User: What does a binder face on this acyl carrier protein from Streptomycetaceae?

Target: MSTTQIVEKVIELLQVKYGYGTDEVTATTDFEELGFDSLVFVELAVALESDYGVPLSEAEVAETTTVQELAELIEAKTAGHPVTV

Starting antibody Fv: VH: QVQLVQSGAEVKKPGASVKVSCKASGYNFTSHAMHWVRQAPGQGLEWMGTIGINSVGTNYAQKFQGRVSMTRDTSTSTVYMELSSLRYEDTAVYYCARLTRLYSGSSSSSSSLSLYYWGQGTLVTVSS VL: QSVLTQPASVSGSPGQSITISCTGTSSVIGNPKYLSWYQQHPGKAPKLMIYEASKRPSGVSSRFSGSKSGNTASLTISGLQAEDEADYYCFSRPGMSTYVFGGGTKLTVL

This is the structural model for those sequences.
Amino acid sequence: MSTTQIVEKVIELLQVKYGYGTDEVTATTDFEELGFDSLVFVELAVALESDYGVPLSEAEVAETTTVQELAELIEAKTAGHPVTV
Amino acid sequence: QVQLVQSGAEVKKPGASVKVSCKASGYNFTSHAMHWVRQAPGQGLEWMGTIGINSVGTNYAQKFQGRVSMTRDTSTSTVYMELSSLRYEDTAVYYCARLTRLYSGSSSSSSSLSLYYWGQGTLVTVSS
Amino acid sequence: QSVLTQPASVSGSPGQSITISCTGTSSVIGNPKYLSWYQQHPGKAPKLMIYEASKRPSGVSSRFSGSKSGNTASLTISGLQAEDEADYYCFSRPGMSTYVFGGGTKLTVL
Repeated sequence: MSTTQIVEKVIELLQVKYGYGTDEVTATTDFEELGFDSLVFVELAVALESDYGVPLSEAEVAETTTVQELAELIEAKTAGHPVTV
Repeated sequence: QVQLVQSGAEVKKPGASVKVSCKASGYNFTSHAMHWVRQAPGQGLEWMGTIGINSVGTNYAQKFQGRVSMTRDTSTSTVYMELSSLRYEDTAVYYCARLTRLYSGSSSSSSSLSLYYWGQGTLVTVSS
Repeated sequence: QSVLTQPASVSGSPGQSITISCTGTSSVIGNPKYLSWYQQHPGKAPKLMIYEASKRPSGVSSRFSGSKSGNTASLTISGLQAEDEADYYCFSRPGMSTYVFGGGTKLTVL
């Protein structure tokens, strides 16, 4: 699955689960602007780990800055390559 | 140009509420959180909370839980901070401030967000 | 009292260098990504001077520098000038979406 497809899925998850509008979240949206706490990052890690079948911790998700960076982390894990954070 | 313009000074009695506005311009209002910071006379800066893009991202400092409410109106690009059950010690200048991503050189997109844009401040005086 | 500890005041003469410290626990100040410094002149809004512990925004003089060693951040002002007389605050993110300022340091230029 491409990084672009993963970005679209992450944005869809945020829209469906948390009610973000179409113009509120993009690939470059910074998670700091979204104000997520550790519970939200745990929920994201659980959902994305389930969807992509890769080990994904809350800490790893929380270290990413943008939706694009999170998608790159997931893509690298599905390809079995080392991840740069 | 990014501008944050706050409502004018207010005088309130103890036990009342105050609602301070912060009108934003020069950027995409729906894509950014807004922070509120206050400063009592002769005292330091105190972070009060953040209103995010939606309610999931709204966070208040523990000290203000139950007394503060932050809302926004996207049609007017305005953020509001309401503080209830006012006390004498709530006399302060109240600031809105916005994060922005900063770059210093050719560095990556991983730059952090910092409180770069500030409103002019709103003095709220609580007296009988 | 703030969980970020700063000296109440520091002073220096024109041309000297001074350093303002900011100390907290590793959970409060350990991540330099969220560590910043603000300058505030009387009656004015704060101005961002340093972000990410050591970086300067465009338009901030190179006389201002920041560093972090362990759980202590430092703001250093070299070539001290009269206009540097102000209050200085460190700022950090002790938890996700939770923020704190230091107690502030009044800098007097003698």

Advisor: An acidic surface interspersed with aromatic rings, where burying a carboxylate costs water that the binder must replace with polar partners. All structures and binding changes here are computed, not measured. Numbering is sequential along each chain; HC and LC mark the binder's heavy and light chains, and unmarked residues are the target's.

User: By your best estimate, does HC H32Y + T58A + S110G + L113S strengthen, weaken or preserve binding?

Advisor: It weakens it greatly, by this estimate. In the starting design, HC H32 hydrogen-bonds to E33 and HC L113 rests against D30, E32 and E33, while the other two contribute little. The variant has no reliable pose, so disruption around those acids is only an inference.

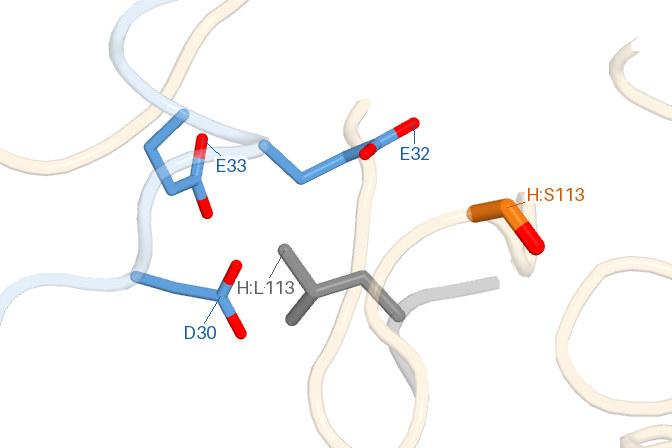
HC L113S on the earlier pose near D30, E32 and E33, with the old side chain gray, the new orange and target residues blue. Throughout, dashed lines are the polar contacts of just the one model drawn; only those that persist from model to model count as bonds in the text.

User: Is binding lower or higher after HC S31T + V56M + R101Y?

Advisor: Much lower, the prediction says, with no dependable placement. Tyrosine cannot reproduce HC R101's salt bridge to D30, and methionine may crowd Y18 and F36, which HC V56 touches. The start remains the best design so far.

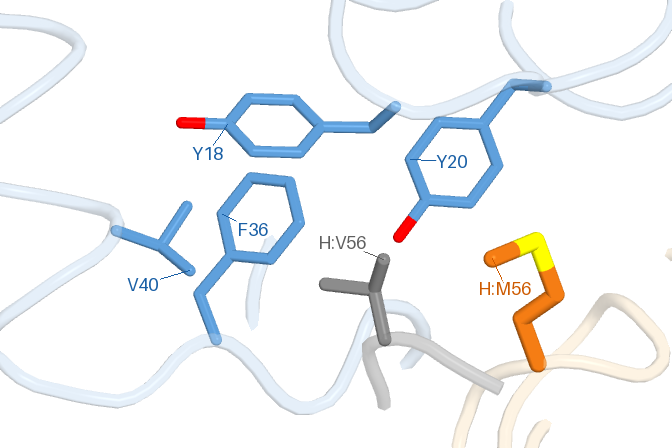
HC V56M on the earlier pose near Y18 and F36.

User: Would HC G57R + LC R93G + Y99F be preferred?

Advisor: No, the start is predicted to bind better. The variant's pose is uncertain, but E32 necessarily loses its salt bridge from LC R93 and the hydroxyl of LC Y99. Arginine also adds bulk where HC G57 grazes L34 and G35.

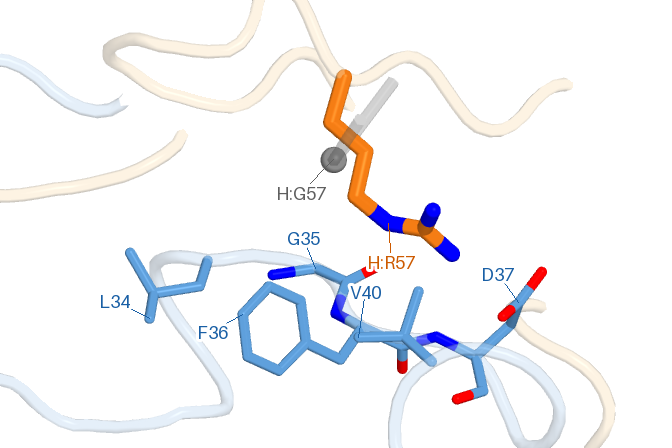
HC G57R on the earlier pose near L34 and G35.

User: Would HC S109G + S110G + L113Y + Y116K make the binder better?

Advisor: Probably, yes: predicted binding improves, and all four swaps carry forward. Tyrosine at HC 113, in CDR-H3, keeps leucine's contact with D30 and E32, gives up E33 and adds a hydrogen bond to D30. Covering an acid while bonding to it plausibly helps, though the other swaps, which make no lasting contact, could shape the loop.

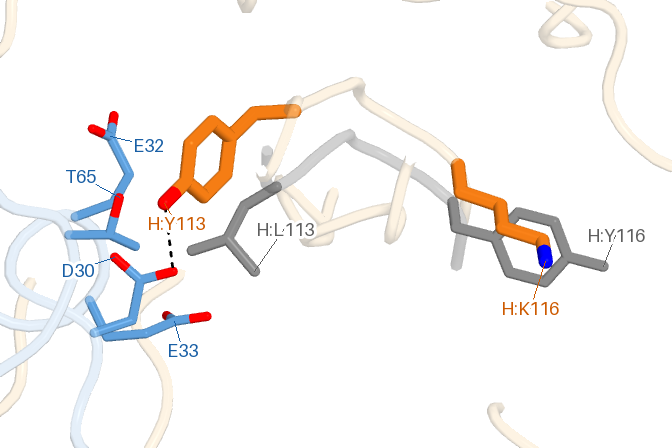
HC L113Y + Y116K with D30, E32, E33 and T65.

User: How should HC K116I + LC M96Y + Y99R rank against the best design so far?

Advisor: About level in the prediction, so nothing is kept. In CDR-L3, the new LC Y96 trades D37 and S38 for F31 and E32, retaining F41 and A62. LC R99 turns a hydrogen bond with E32 into a salt bridge. CDR-H2 gains and loses contacts too, so the effects may cancel.

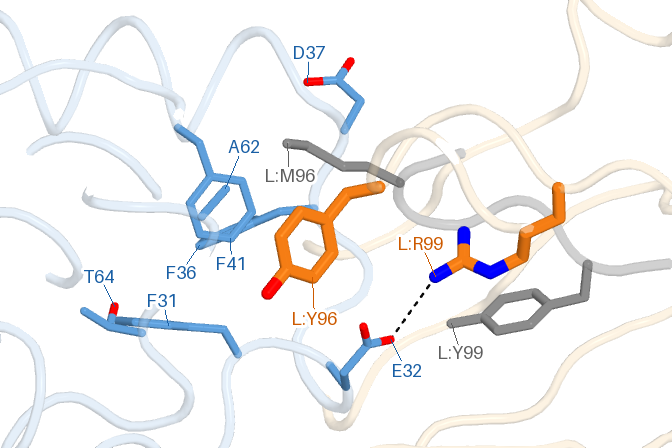
LC M96Y + Y99R with F31, E32, F41 and A62.

User: What is your estimate for HC V56D + S108P + LC S97Q?

Advisor: Far weaker predicted binding, without a credible pose. Aspartate puts charge where HC V56 meets the rings of Y18 and F36. Glutamine may be too long to keep LC S97's hydrogen bonds to the G35 and F36 backbone, and proline constrains CDR-H3.

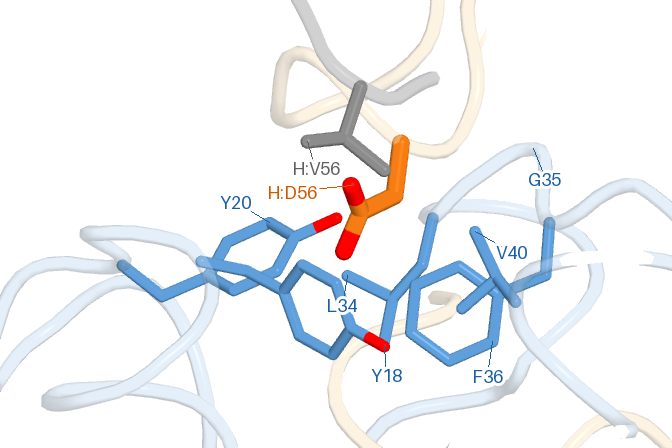
HC V56D on the earlier pose near Y18 and F36.

User: Does binding fall or rise with HC Y103S + LC M96Y + Y99K?

Advisor: It rises sharply in the prediction, making this the best design so far. LC Y96 lies against F31, E32, F41 and A62 and hydrogen-bonds to the T64 backbone, while LC K99 forms a salt bridge with E32. The pose shifts: HC S111 bonds to T65, HC I53 gains a backbone bond with E33, and CDR-H2 releases Y18.

LC M96Y also appears in the level variant, so it alone does not explain the gain. Lysine may fit better than arginine, or HC Y103S may act indirectly, without steady contact.

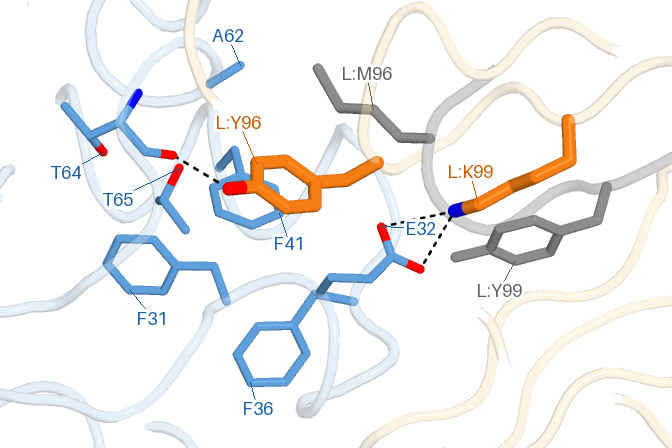
LC M96Y + Y99K with F31, E32, F41, A62 and T64.

User: Is HC I53N + N54P + Y113D + LC K99R preferable to that design?

Advisor: No, its predicted binding is far poorer and its pose unresolved. HC I53 loses the hydrocarbon that meets E33 and L34, proline may distort CDR-H2 beside Y20, and HC Y113D points an acid toward D30 and E32. LC K99R at least preserves charge.

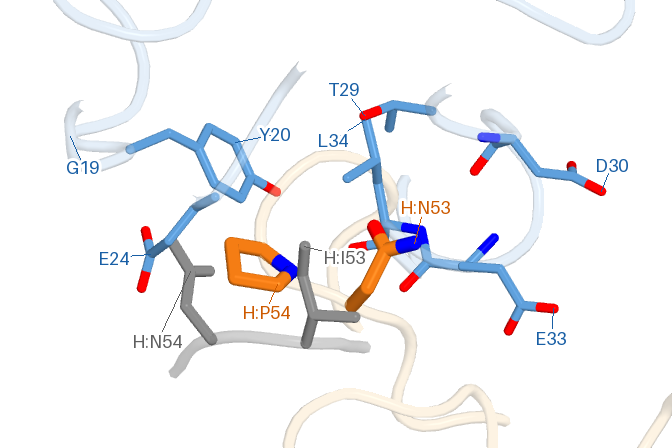
HC I53N + N54P on the earlier pose near Y20, E33 and L34.

User: Would HC S111D + Y113E + LC R93A improve the binder?

Advisor: Probably not; it looks far worse. All three positions lose their contacts: the hydrogen bonds to T65 and D30, and a salt bridge to E32. Adding two acids while removing a cation likely makes this acidic patch repel the binder.

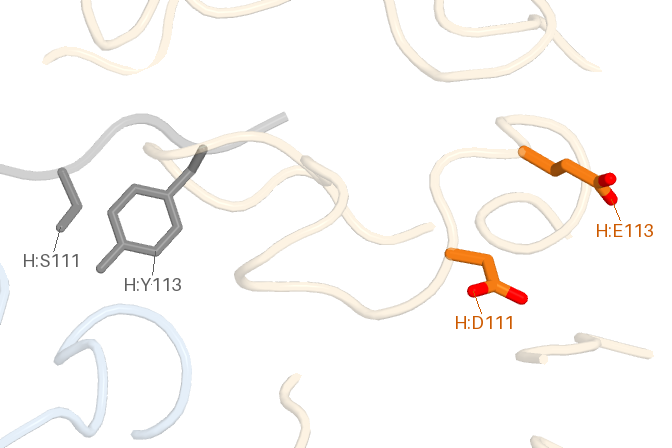
HC Y113E + S111D, with the old binder laid onto the new pose and no target residue close enough to draw.

User: Where does HC T58N + L99G + LC Y96F + S97D rank?

Advisor: Below the best design so far, as modelled. Phenylalanine keeps the ring contacts at LC 96 but cannot bond to T64, and HC L99G removes contact with E32. HC S111 and Y113 also lose their hydrogen bonds. New bonds from HC N58 to G35 and LC D97 to S38 apparently do not compensate.

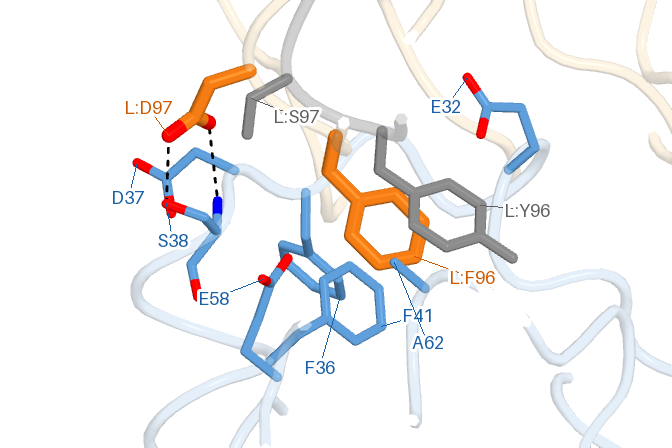
LC Y96F + S97D with E32, D37, S38 and F41.

User: Do you expect HC H32R + N59V + R101K to strengthen, weaken or preserve binding?

Advisor: Weaken it severely, by this estimate, despite adding positive charge. With no trustworthy pose, the cause is unclear. Arginine may not fit HC H32's place against E33, lysine may not match HC R101's hold on D30 and T65, and valine removes an amide beside D37.

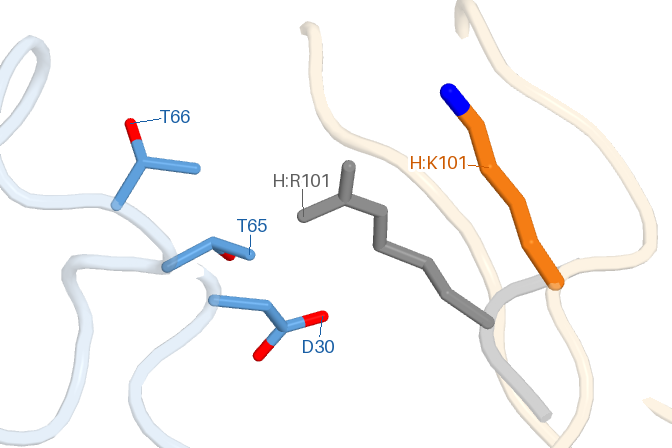
HC R101K on the earlier pose near D30 and T65.

User: Is binding lower or higher with HC H32Y + N54R + LC K99R?

Advisor: Far lower in the prediction, with no settled pose. Each swap enlarges a contacting side chain, facing E33, Y20 and E32 respectively, so crowding is possible, but no single culprit can be named.

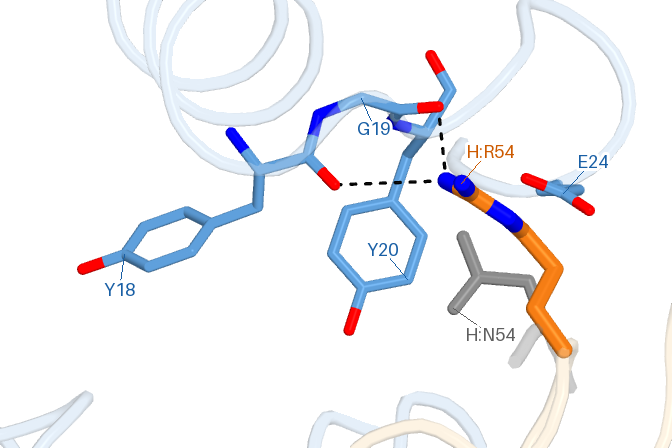
HC N54R with Y18, Y20 and E24.

User: Would HC H32Y + Y113S + LC Y96N be favored?

Advisor: No, the best design so far is predicted to bind much better. HC Y32 only brushes E33, losing histidine's hydrogen bond. HC S113 bonds to E32 but abandons D30, and LC N96 retains only F41 and A62. The pose moves and HC R101 loses its salt bridge, suggesting that small polar groups poorly replace these two tyrosines.

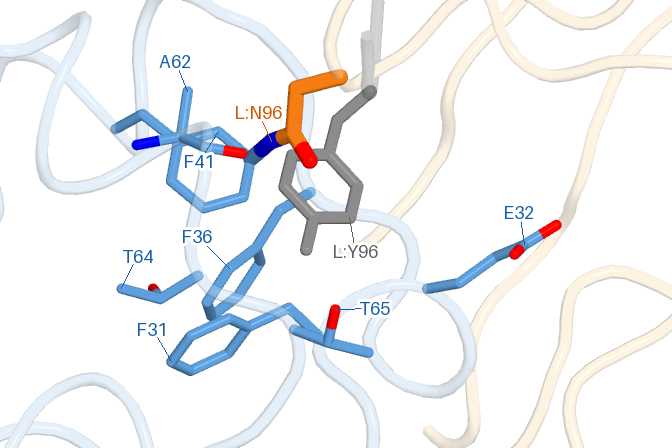
LC Y96N with F31, E32, F41 and A62.

User: Would HC S31A + N59Y + LC Y96A help?

Advisor: Probably not; it looks much worse and cannot be placed reliably. Alanine removes the LC Y96 ring and its bond to T64, while tyrosine at HC 59 may crowd D37. HC S31 only skims E33, making it a less likely cause.

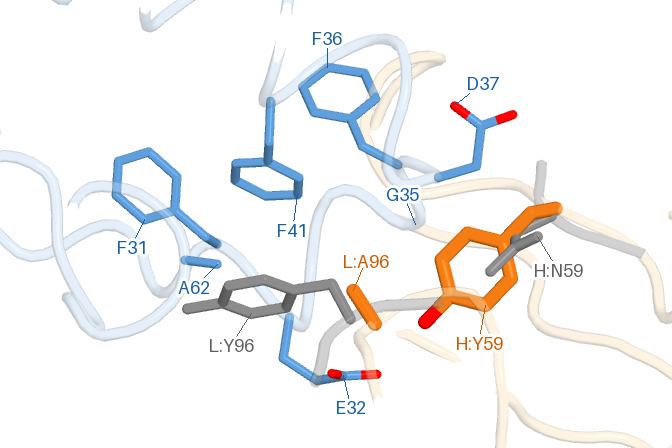
LC Y96A + HC N59Y on the earlier pose near F31, D37, F41 and A62.

User: How does HC N54R + S111D + Y113E + LC R93G rank?

Advisor: Far below the best design so far, by prediction, and its pose is undetermined. Again, acids replace the partners of T65 and D30, and E32 loses an arginine. Any attraction from the arginine added near Y20 seems insufficient.

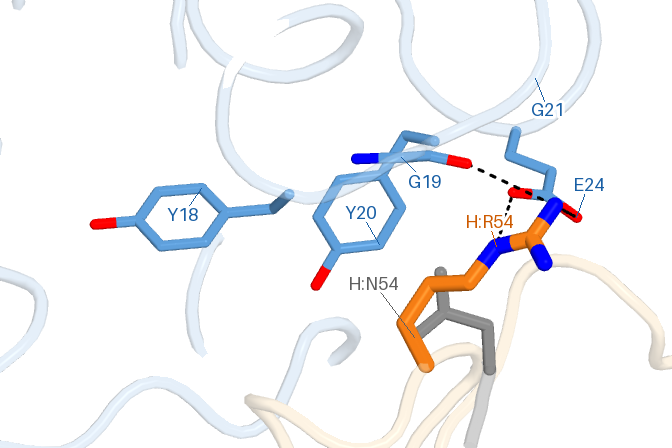
HC N54R with Y18, Y20 and E24.

User: Which design is best overall, and what does this target want?

Advisor: The one carrying HC Y103S + S109G + S110G + L113Y + Y116K + LC M96Y + Y99K. It is predicted to bind far better than the start, with moderate confidence in its interface.

Final design: VH: QVQLVQSGAEVKKPGASVKVSCKASGYNFTSHAMHWVRQAPGQGLEWMGTIGINSVGTNYAQKFQGRVSMTRDTSTSTVYMELSSLRYEDTAVYYCARLTRLSSGSSSGGSSYSLKYWGQGTLVTVSS VL: QSVLTQPASVSGSPGQSITISCTGTSSVIGNPKYLSWYQQHPGKAPKLMIYEASKRPSGVSSRFSGSKSGNTASLTISGLQAEDEADYYCFSRPGYSTKVFGGGTKLTVL

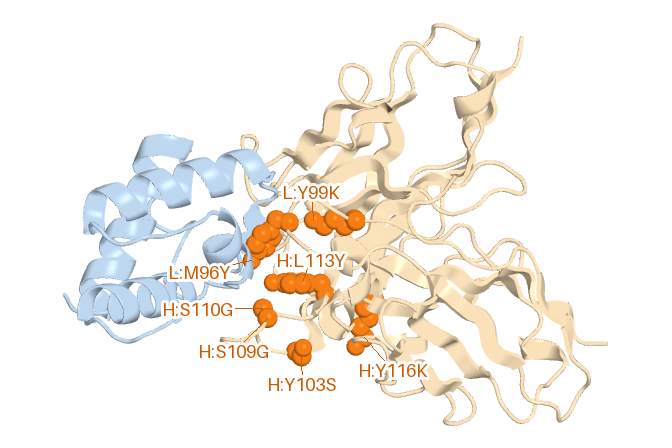
The final complex, with the target pale blue, the binder pale orange and side chains changed from the start as orange spheres.

The predictions favor well-fitted cations and hydrogen-bond donors around D30, E32 and E33. D30 takes HC R101 and Y113; E32 takes LC R93, LC K99 and HC H35; E33 takes HC H32 and the backbones of HC A33 and I53. They also favor tyrosine at LC 96, its ring against F31, F41 and A62 and its hydroxyl toward T64, with small polar side chains at HC 111 and LC 97 for T65 and S38.

Because swaps come in groups, individual preferences remain inferences. The predictions argue against acids at HC 111 and 113, removing LC R93, replacing HC H32 or R101, and shrinking either contact tyrosine. Extra positive charge alone is not enough: it appears to need the right length and position to reach its acid.